A binder at this site on bacterial dTDP-4-dehydrorhamnose 3,5-epimerase faced a mixed surface of strands and loops, where aromatic rings and prolines lay among lysines and aspartates. Covering such a surface displaces water, and any polar group buried along the way needs a new partner.

Target sequence: MKYTETPIEGAVIIELEKHEDARGFFARGFCKKEFEEHGLEHEIVQCNFSKSVKKGTLRGMHYQSPPHAEVKMVRCLNGAIYDVIVDIRKDSPTYKQWFGVKLTDKDYKMLYIPKGLAHGFQTLEENSVIFYMVTENYNQQSERGVRWNDPAFDIDWPLSVTEISEKDQAFTDYYE

Starting nanobody (VHH): EVQLVESGGGLVQAGGSLRLSCVASGIILSTRYIAWYRQPPGNERDWVATIQKGKPNYADSVKGRFTVSRDNAKNTLYLQMNSLEPEDTATYYCWDNRQMIWGQGTLVTVSS

Predicted starting complex, target first:
């Protein structure tokens, strides 16, 4: 797989190395050995699907606090999303910065999201499906969020929001 | 309407320097997440440098050689490229993350 750094410290874009023939292609979607060689966490304990019916659906921004902080690895399997991370690690060289990347069912790009980042996405097509792997089980007591439109981060979402949960709208202003 | 226009590319020998410019119109650069990317021949676009809220960050391959800066009066982002190597050969793009808009690009060719 091809590993490319992003503007956010420790966040990585991972791309398929396709082996193509007349039938299509074969490619590794995950490889523990390669992750170890790149210094990436690889102890996957949970995998999830998320389907959103409407274009412009927004989910996020979510994270789990220590000691249940998670690494998250996100790929789009159908449609397209704008996948967004925010660095809320106070001692990070990229603290309070955000980064967005388009993930599609054409490119199969994966965003590797280190611990301590808040994550969300907006769908760019109807019936978009993401698949993501995490290194920590869901823990309700550790679940945290920052609001998608929080002025501390000023995230530039590509579309008007067409669907968003009450929970995701209700996060209070980030400060510190 | 938002436009980003890159310039300053060209042919340069290894070890040389170039300064790229990205002139923005339709936005105020000081309020934006603006980044430099590059696309080597036959490859995907790779992140090079970013300014976000006045703080520059660099890809590991260019740290210590490239410097990103901004002139707010001219609404222009710069990329100063020093100690150029043949692997720096690429089309360089300016990116506005808010609008998901690329400039047209400027070609940099580094010969040995």
């Amino acid at each position: 797989m091809k590993y490319t750094e992003t503007p956010i410290e420790g966040a990585v874009i991972i791309e398929l190395e396709k082996h193509e023939d007349a039938r299509g292609f074969f490619a590794r979607g995950f490889c523990k050995k390669e992750f170890e060689e790149h210094g990436l966490e690889h102890e996957i304990v949970q995998c999830n699907f998320s389907k959103s019916v409407k274009k412009g659906t927004l989910r996020g921004m979510h994270y789990q606090s220590p000691p249940h902080a998670e690494v998250k690895m996100v790929r789009c399997l159908n449609g397209a999303i704008y996948d967004v991370i925010v660095d809320i690690r106070k001692d990070s060289p990229t603290y309070k910065q955000w980064f967005g990347v388009k993930l599609t069912d054409k490119d199969y790009k994966m965003l590797y999201i280190p611990k301590g980042l808040a994550h969300g996405f907006q769908t760019l097509e109807e019936n978009s499906v993401i698949f993501y792997m995490v290194t920590e089980n869901y823990n309700q007591q550790s679940e945290r969020g920052v609001r998608w439109n929080d002025p501390a981060f000023d995230i530039d979402w590509p579309l008007s929001v067409t669907e968003i949960s009450e929970k995701d709208q209700a996060f209070t202003d980030y400060y510190e | 309407e938002v436009q980003l226009v890159e310039s300053g590319g060209g042919l340069v020998q290894a070890g040389g320097s170039l300064r790229l410019s990205c002139v923005a119109s339709g936005i105020i650069l000081s309020t934006r997440y603006i980044a430099w990317y590059r696309q080597p021949p036959g490859n995907e676009r790779d992140w090079v440098a970013t300014i976000q809220k006045g703080k520059p960050n660099y890809a590991d391959s260019v740290k210590g050689r490239f410097t990103v800066s901004r002139d707010n009066a001219k609404n222009t982002l710069y990329l100063q490229m020093n100690s150029l190597e043949p692997e720096d050969t690429a089309t360089y793009y300016c990116w506005d993350n808010r609008q998901m808009i690329w400039g047209q690009g400027t070609l940099v060719t580094v010969s040995s």

All structures and binding effects described here were computed, and none was measured. Residues are numbered sequentially along each chain, without an antibody numbering scheme. Each trial was compared with the baseline, the best design up to that point.

Trial 1 combined Y58W and N97S. Binder Y58, in CDR2, had no lasting target contact, while N97, in CDR3, hydrogen-bonded to target Y82 and lay against target W98. Predicted binding was reduced, and the variant could not be placed reliably. Serine may have been too short to replace the asparagine, although the tryptophan could also have been responsible.

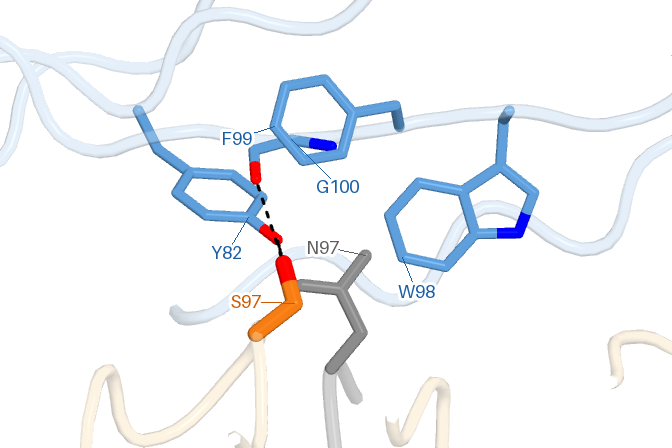
N97S near target Y82, W98 and G100, with the old side chain gray, the new one orange and target residues blue. The close-ups each come from a single predicted structure, whose polar contacts are dashed; the description keeps to bonds found in a majority of the models.

Trial 2 made Y33Q in CDR1 and R98G in CDR3. Binder Y33 had rested on target W98, and binder R98 had formed a salt bridge with target D156. The modelled interface improved greatly, and both mutations entered the baseline. Q33 still lay against target W98 but also hydrogen-bonded to its backbone, while its own backbone bonded to target D156. Binder G98 only grazed the surface. Elsewhere, binder R32, T50 and K53 gained contacts with target D156, P7 and the P151 backbone, respectively. Removing bulk may have let the loops settle closer, but neither mutation could be credited alone.

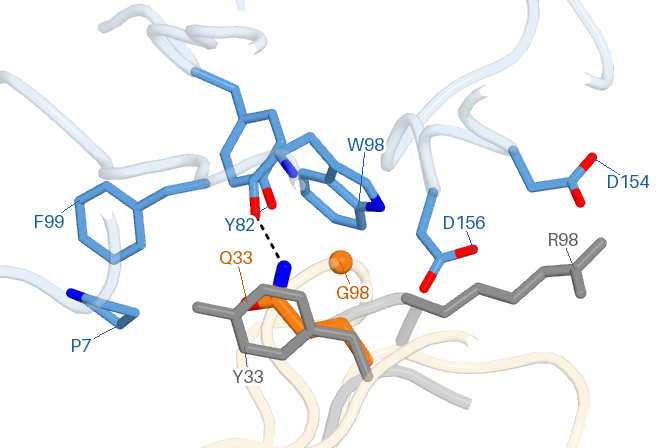
Y33Q and R98G with target P7, Y82, W98, D154 and D156.

Trial 3 paired N57F in CDR2 with M100S in CDR3. Binder N57 had hydrogen-bonded to target Q97, and M100 had nestled against target Y82, K102, L124 and P158. The pair underperformed badly in silico, with no dependable binding geometry. Losing methionine's nonpolar bulk was a plausible cause, though the phenylalanine's effect was not separated from it.

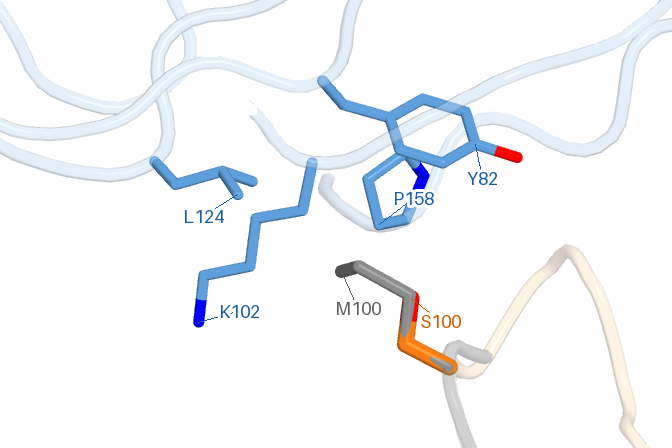
M100S overlaid on the baseline pose, with target Y82, K102, L124 and P158.

In trial 4, CDR3 received N97D and G98D. Binder N97 had hydrogen-bonded to target Y82 and the target G100 backbone, while G98 sat lightly beside target D156. These mutations were expected to hurt severely. No convincing complex emerged, perhaps because aspartate lacks asparagine's side-chain hydrogen-bond donor and brought negative charge toward a target carboxylate.

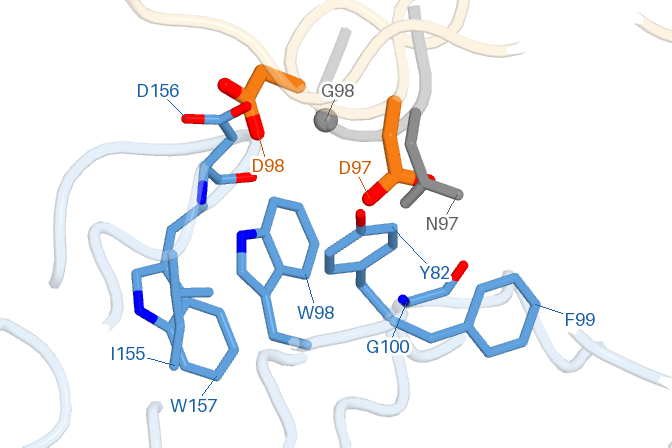
N97D and G98D overlaid on the baseline pose, with target Y82, W98, G100 and D156.

Trial 5 introduced R32K in CDR1 and T50S in CDR2. Binder R32 had formed a salt bridge with target D156, and T50 had leaned on target P7. The modelled interface deteriorated. Lysine kept the salt bridge, but serine scarcely reached the proline. Binder Q33 also lost its bond to target D156, and binder K53 its salt bridge to target D154, suggesting that the smaller side chains let the loops shift.

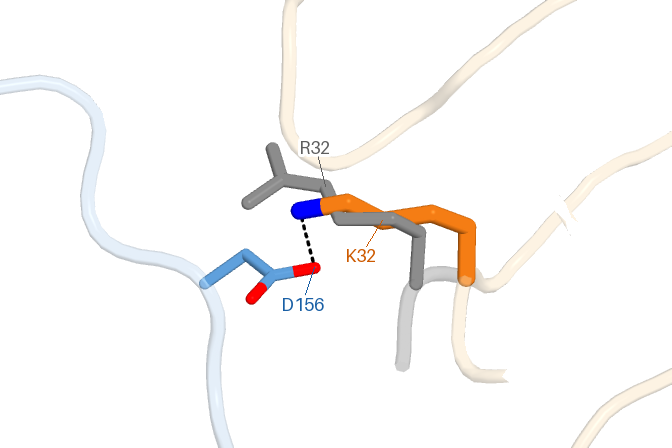
R32K beside target D156.

Trial 6 changed CDR2 with Q52E and K53Y. Binder Q52 had hydrogen-bonded to target W98, while K53 bonded to the backbone of target P151 and A152 and paired with target D154. Predicted binding was sharply reduced, leaving the orientation uncertain. Losing a positive charge and adding a negative one probably suited this acidic loop poorly.

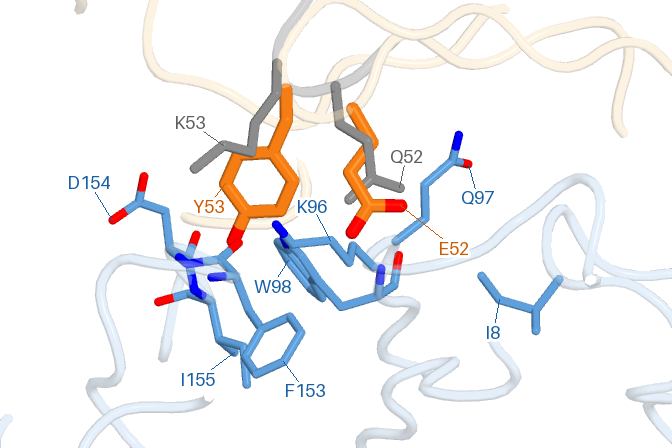
Q52E and K53Y overlaid on the baseline pose, with target Q97, W98 and D154.

Trial 7 used K53W and N57R, replacing the binder's partners for target D154 and Q97. The variant underperformed by a wide margin in silico, and its contacts could not be assigned. Like tyrosine, tryptophan could not supply lysine's salt bridge, which may explain both results, although each came with a second mutation.

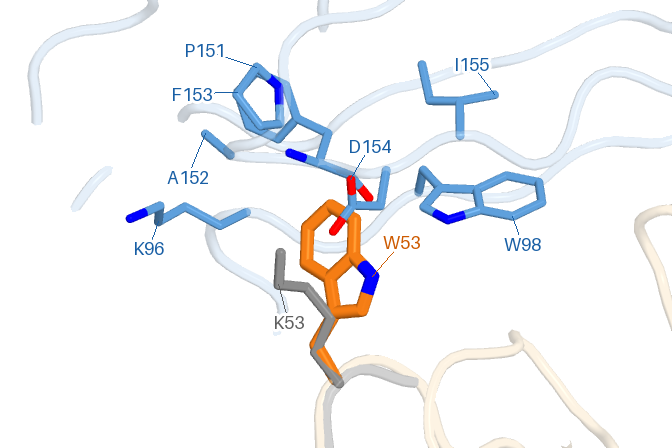
K53W overlaid on the baseline pose, with target P151, A152 and D154.

Trial 8 joined T50M to N57S, at binder positions that had touched target P7 and Q97, respectively. The modelled interface deteriorated markedly, and no arrangement was well supported. Methionine may have crowded the proline, or serine may have fallen short of the glutamine.

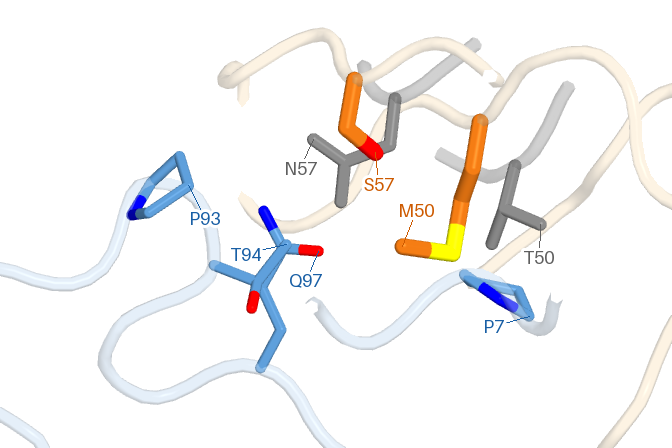
T50M and N57S with target P7, T94 and Q97.

In trial 9, A59V in CDR2 accompanied G98D. Binder A59 had brushed target E5, and G98 had skimmed target Y82, W98, D156 and P158. Predicted binding was much reduced, with no trustworthy placement. This second setback involving G98D was consistent with repulsion from target D156, without isolating that cause.

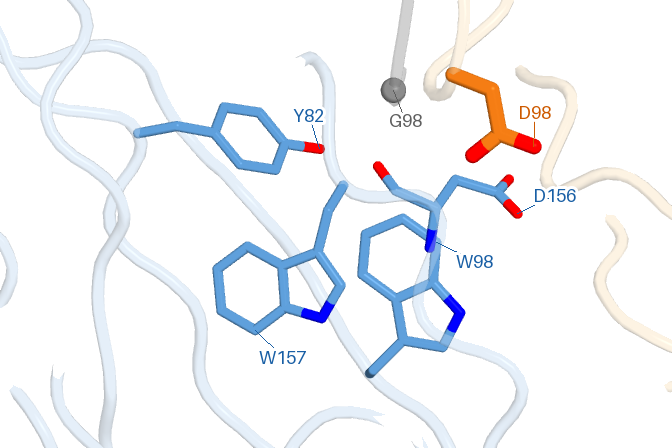
G98D overlaid on the baseline pose, with target Y82, W98 and D156.

Trial 10 introduced two lysines, Q33K and G98K. Binder Q33 had bonded to target W98 and D156, both of which G98 touched only faintly. The pair was expected to hurt considerably and gave no clear docking geometry. A nearby target aspartate apparently did not make added positive charge useful, perhaps because the long side chains were hard to accommodate.

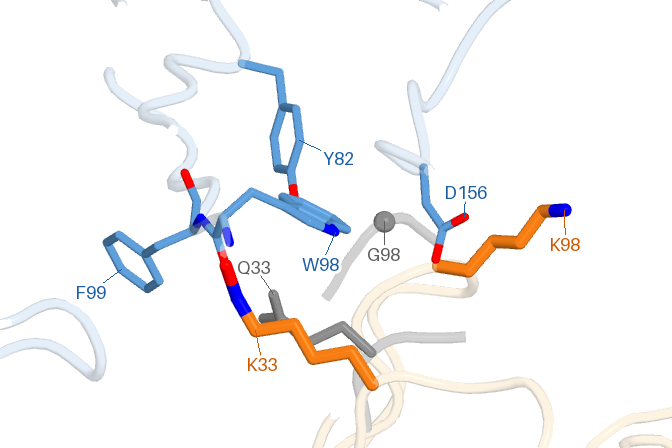
Q33K and G98K with target Y82, W98 and D156.

Trial 11 made T50I and N97A. Binder T50 had rested on target P7, and N97 had bonded to target Y82 and G100. The modelled interface deteriorated substantially. Isoleucine still met the proline, and alanine kept the backbone bond to target Y82 and contact with target W98, but the asparagine's side-chain bonds were gone. Binder Q33, E44 and Q52 also lost polar contacts. The missing amide was a likely contributor.

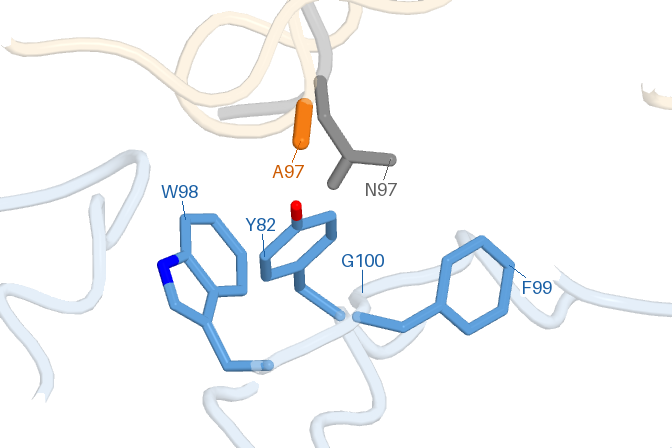
N97A with target Y82, W98 and G100.

Trial 12 combined I34M in CDR1 with N57F. Binder I34 had no persistent target contact, whereas N57 hydrogen-bonded to target Q97. This variant outperformed the baseline in silico and replaced it. F57 lay against target T94 and Q97, binder T50 gained a hydrogen bond to that glutamine, and binder Q52 gained one to the target K96 backbone. Binder R32 lost its salt bridge, and binder W47 its contact with target E5. The ring may have added packing while threonine took over the polar role, though an indirect effect of M34 remained possible. The result also pointed to M100S as the likelier problem in trial 3.

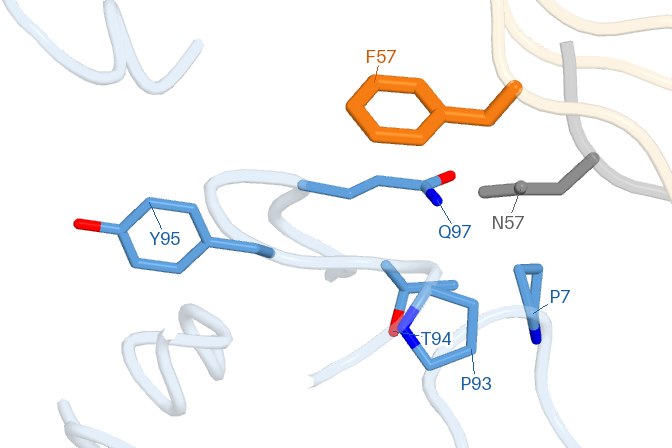
N57F with target P7, T94 and Q97.

Trial 13 tested F57M and M100W. Binder F57 had covered target T94 and Q97, and M100 had contacted target Y82 and K102. Predicted binding was greatly reduced, and the complex was poorly defined. Tryptophan may have been too bulky for the methionine's space, and losing the flat ring at binder position 57 may have added to the cost.

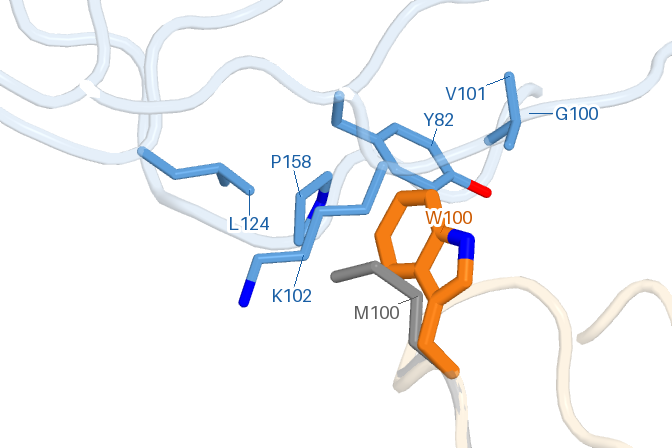
M100W overlaid on the baseline pose, with target Y82, K102, L124 and P158.

Trial 14 coupled the reversion F57N with N97V, replacing the ring against target T94 and Q97 and the amide bonded to target Y82 and G100. The variant underperformed heavily in silico and had no credible placement. Valine, like alanine, has no hydrogen-bonding side chain, which probably mattered, but the reversion could have shared the blame.

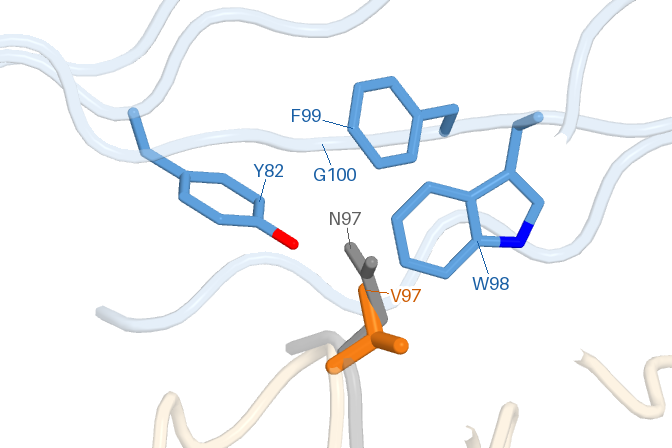
N97V with target Y82, W98 and G100.

Trial 15 brought S30G to CDR1 and K55M to CDR2. Binder S30 had made no stable contact, and K55 had only just reached target Y95. Predicted binding was improved, and both mutations were carried forward. G30 stayed clear of the target, M55 settled against target K96, and binder K53 stopped packing against target A152. Methionine could plausibly meet the target lysine's hydrocarbon stem without charge repulsion, although glycine may also have helped by relaxing CDR1.

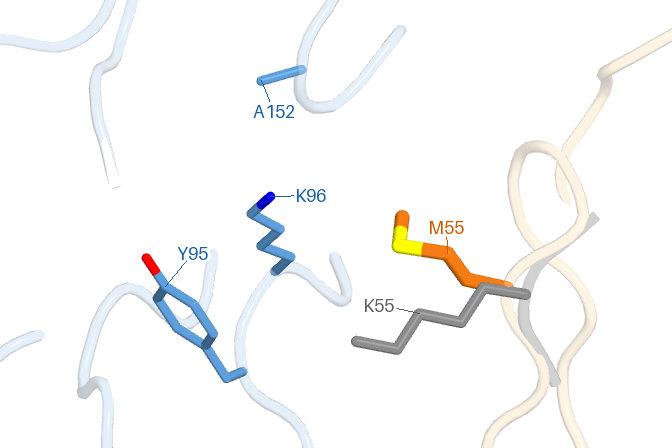
K55M with target Y95, K96 and A152.

Trial 16 altered CDR1 with R32N and Q33L. Binder R32 had lain against target D156, and Q33 had bonded to that aspartate and to the target W98 backbone. The mutations were expected to hurt greatly, and the new contacts remained unresolved. Leucine, like tyrosine and lysine before it, lacked the amide that seemed to suit this backbone, while shortening the arginine may have cost packing.

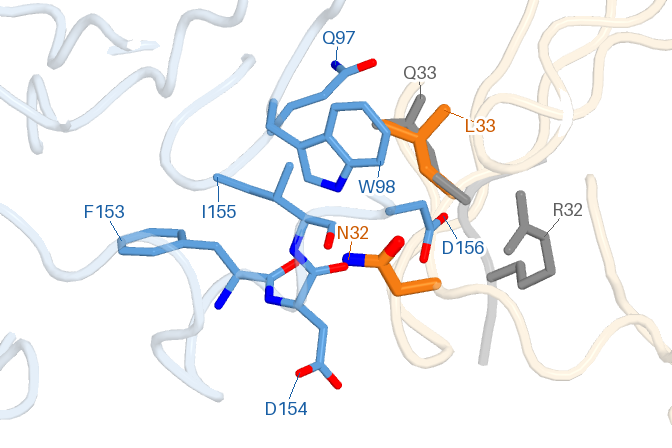
R32N and Q33L overlaid on the baseline pose, with target W98, D154 and D156.

The best design came from trial 15 and carried S30G, Y33Q, I34M, K55M, N57F and R98G. It far outperformed the starting nanobody in silico, and its interface was predicted with confidence.

Final sequence: EVQLVESGGGLVQAGGSLRLSCVASGIILGTRQMAWYRQPPGNERDWVATIQKGMPFYADSVKGRFTVSRDNAKNTLYLQMNSLEPEDTATYYCWDNGQMIWGQGTLVTVSS

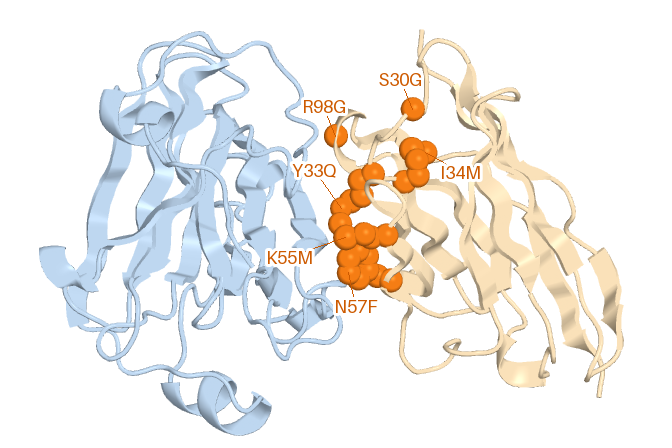
The final complex, with the target pale blue, the binder pale orange and side chains that differ from the start as orange spheres.

Overall, the predictions favored a binder with neutral amides at the center of the interface: Q33 and Q52 bonding to the backbone at and around target W98, and N97 bonding to target Y82 and G100. Around these, they favored nonpolar packing by binder M55 on target K96, F57 on target T94 and Q97, and M100 on target Y82, K102 and P158. Binder T50 supplied a small polar partner for target Q97, while binder W47 and R32 rested on target P7 and D156. Salt bridges joined binder K53 to target D154 and binder E44 to target K2. At binder position 98, glycine was preferred to every charged residue tried.

The predictions disfavored acids at binder positions 52, 97 and 98, aromatic rings in place of K53, a much smaller or larger residue in place of M100, and every tested replacement of the central amides. Because the mutations came in pairs, these preferences for individual positions remained inferences.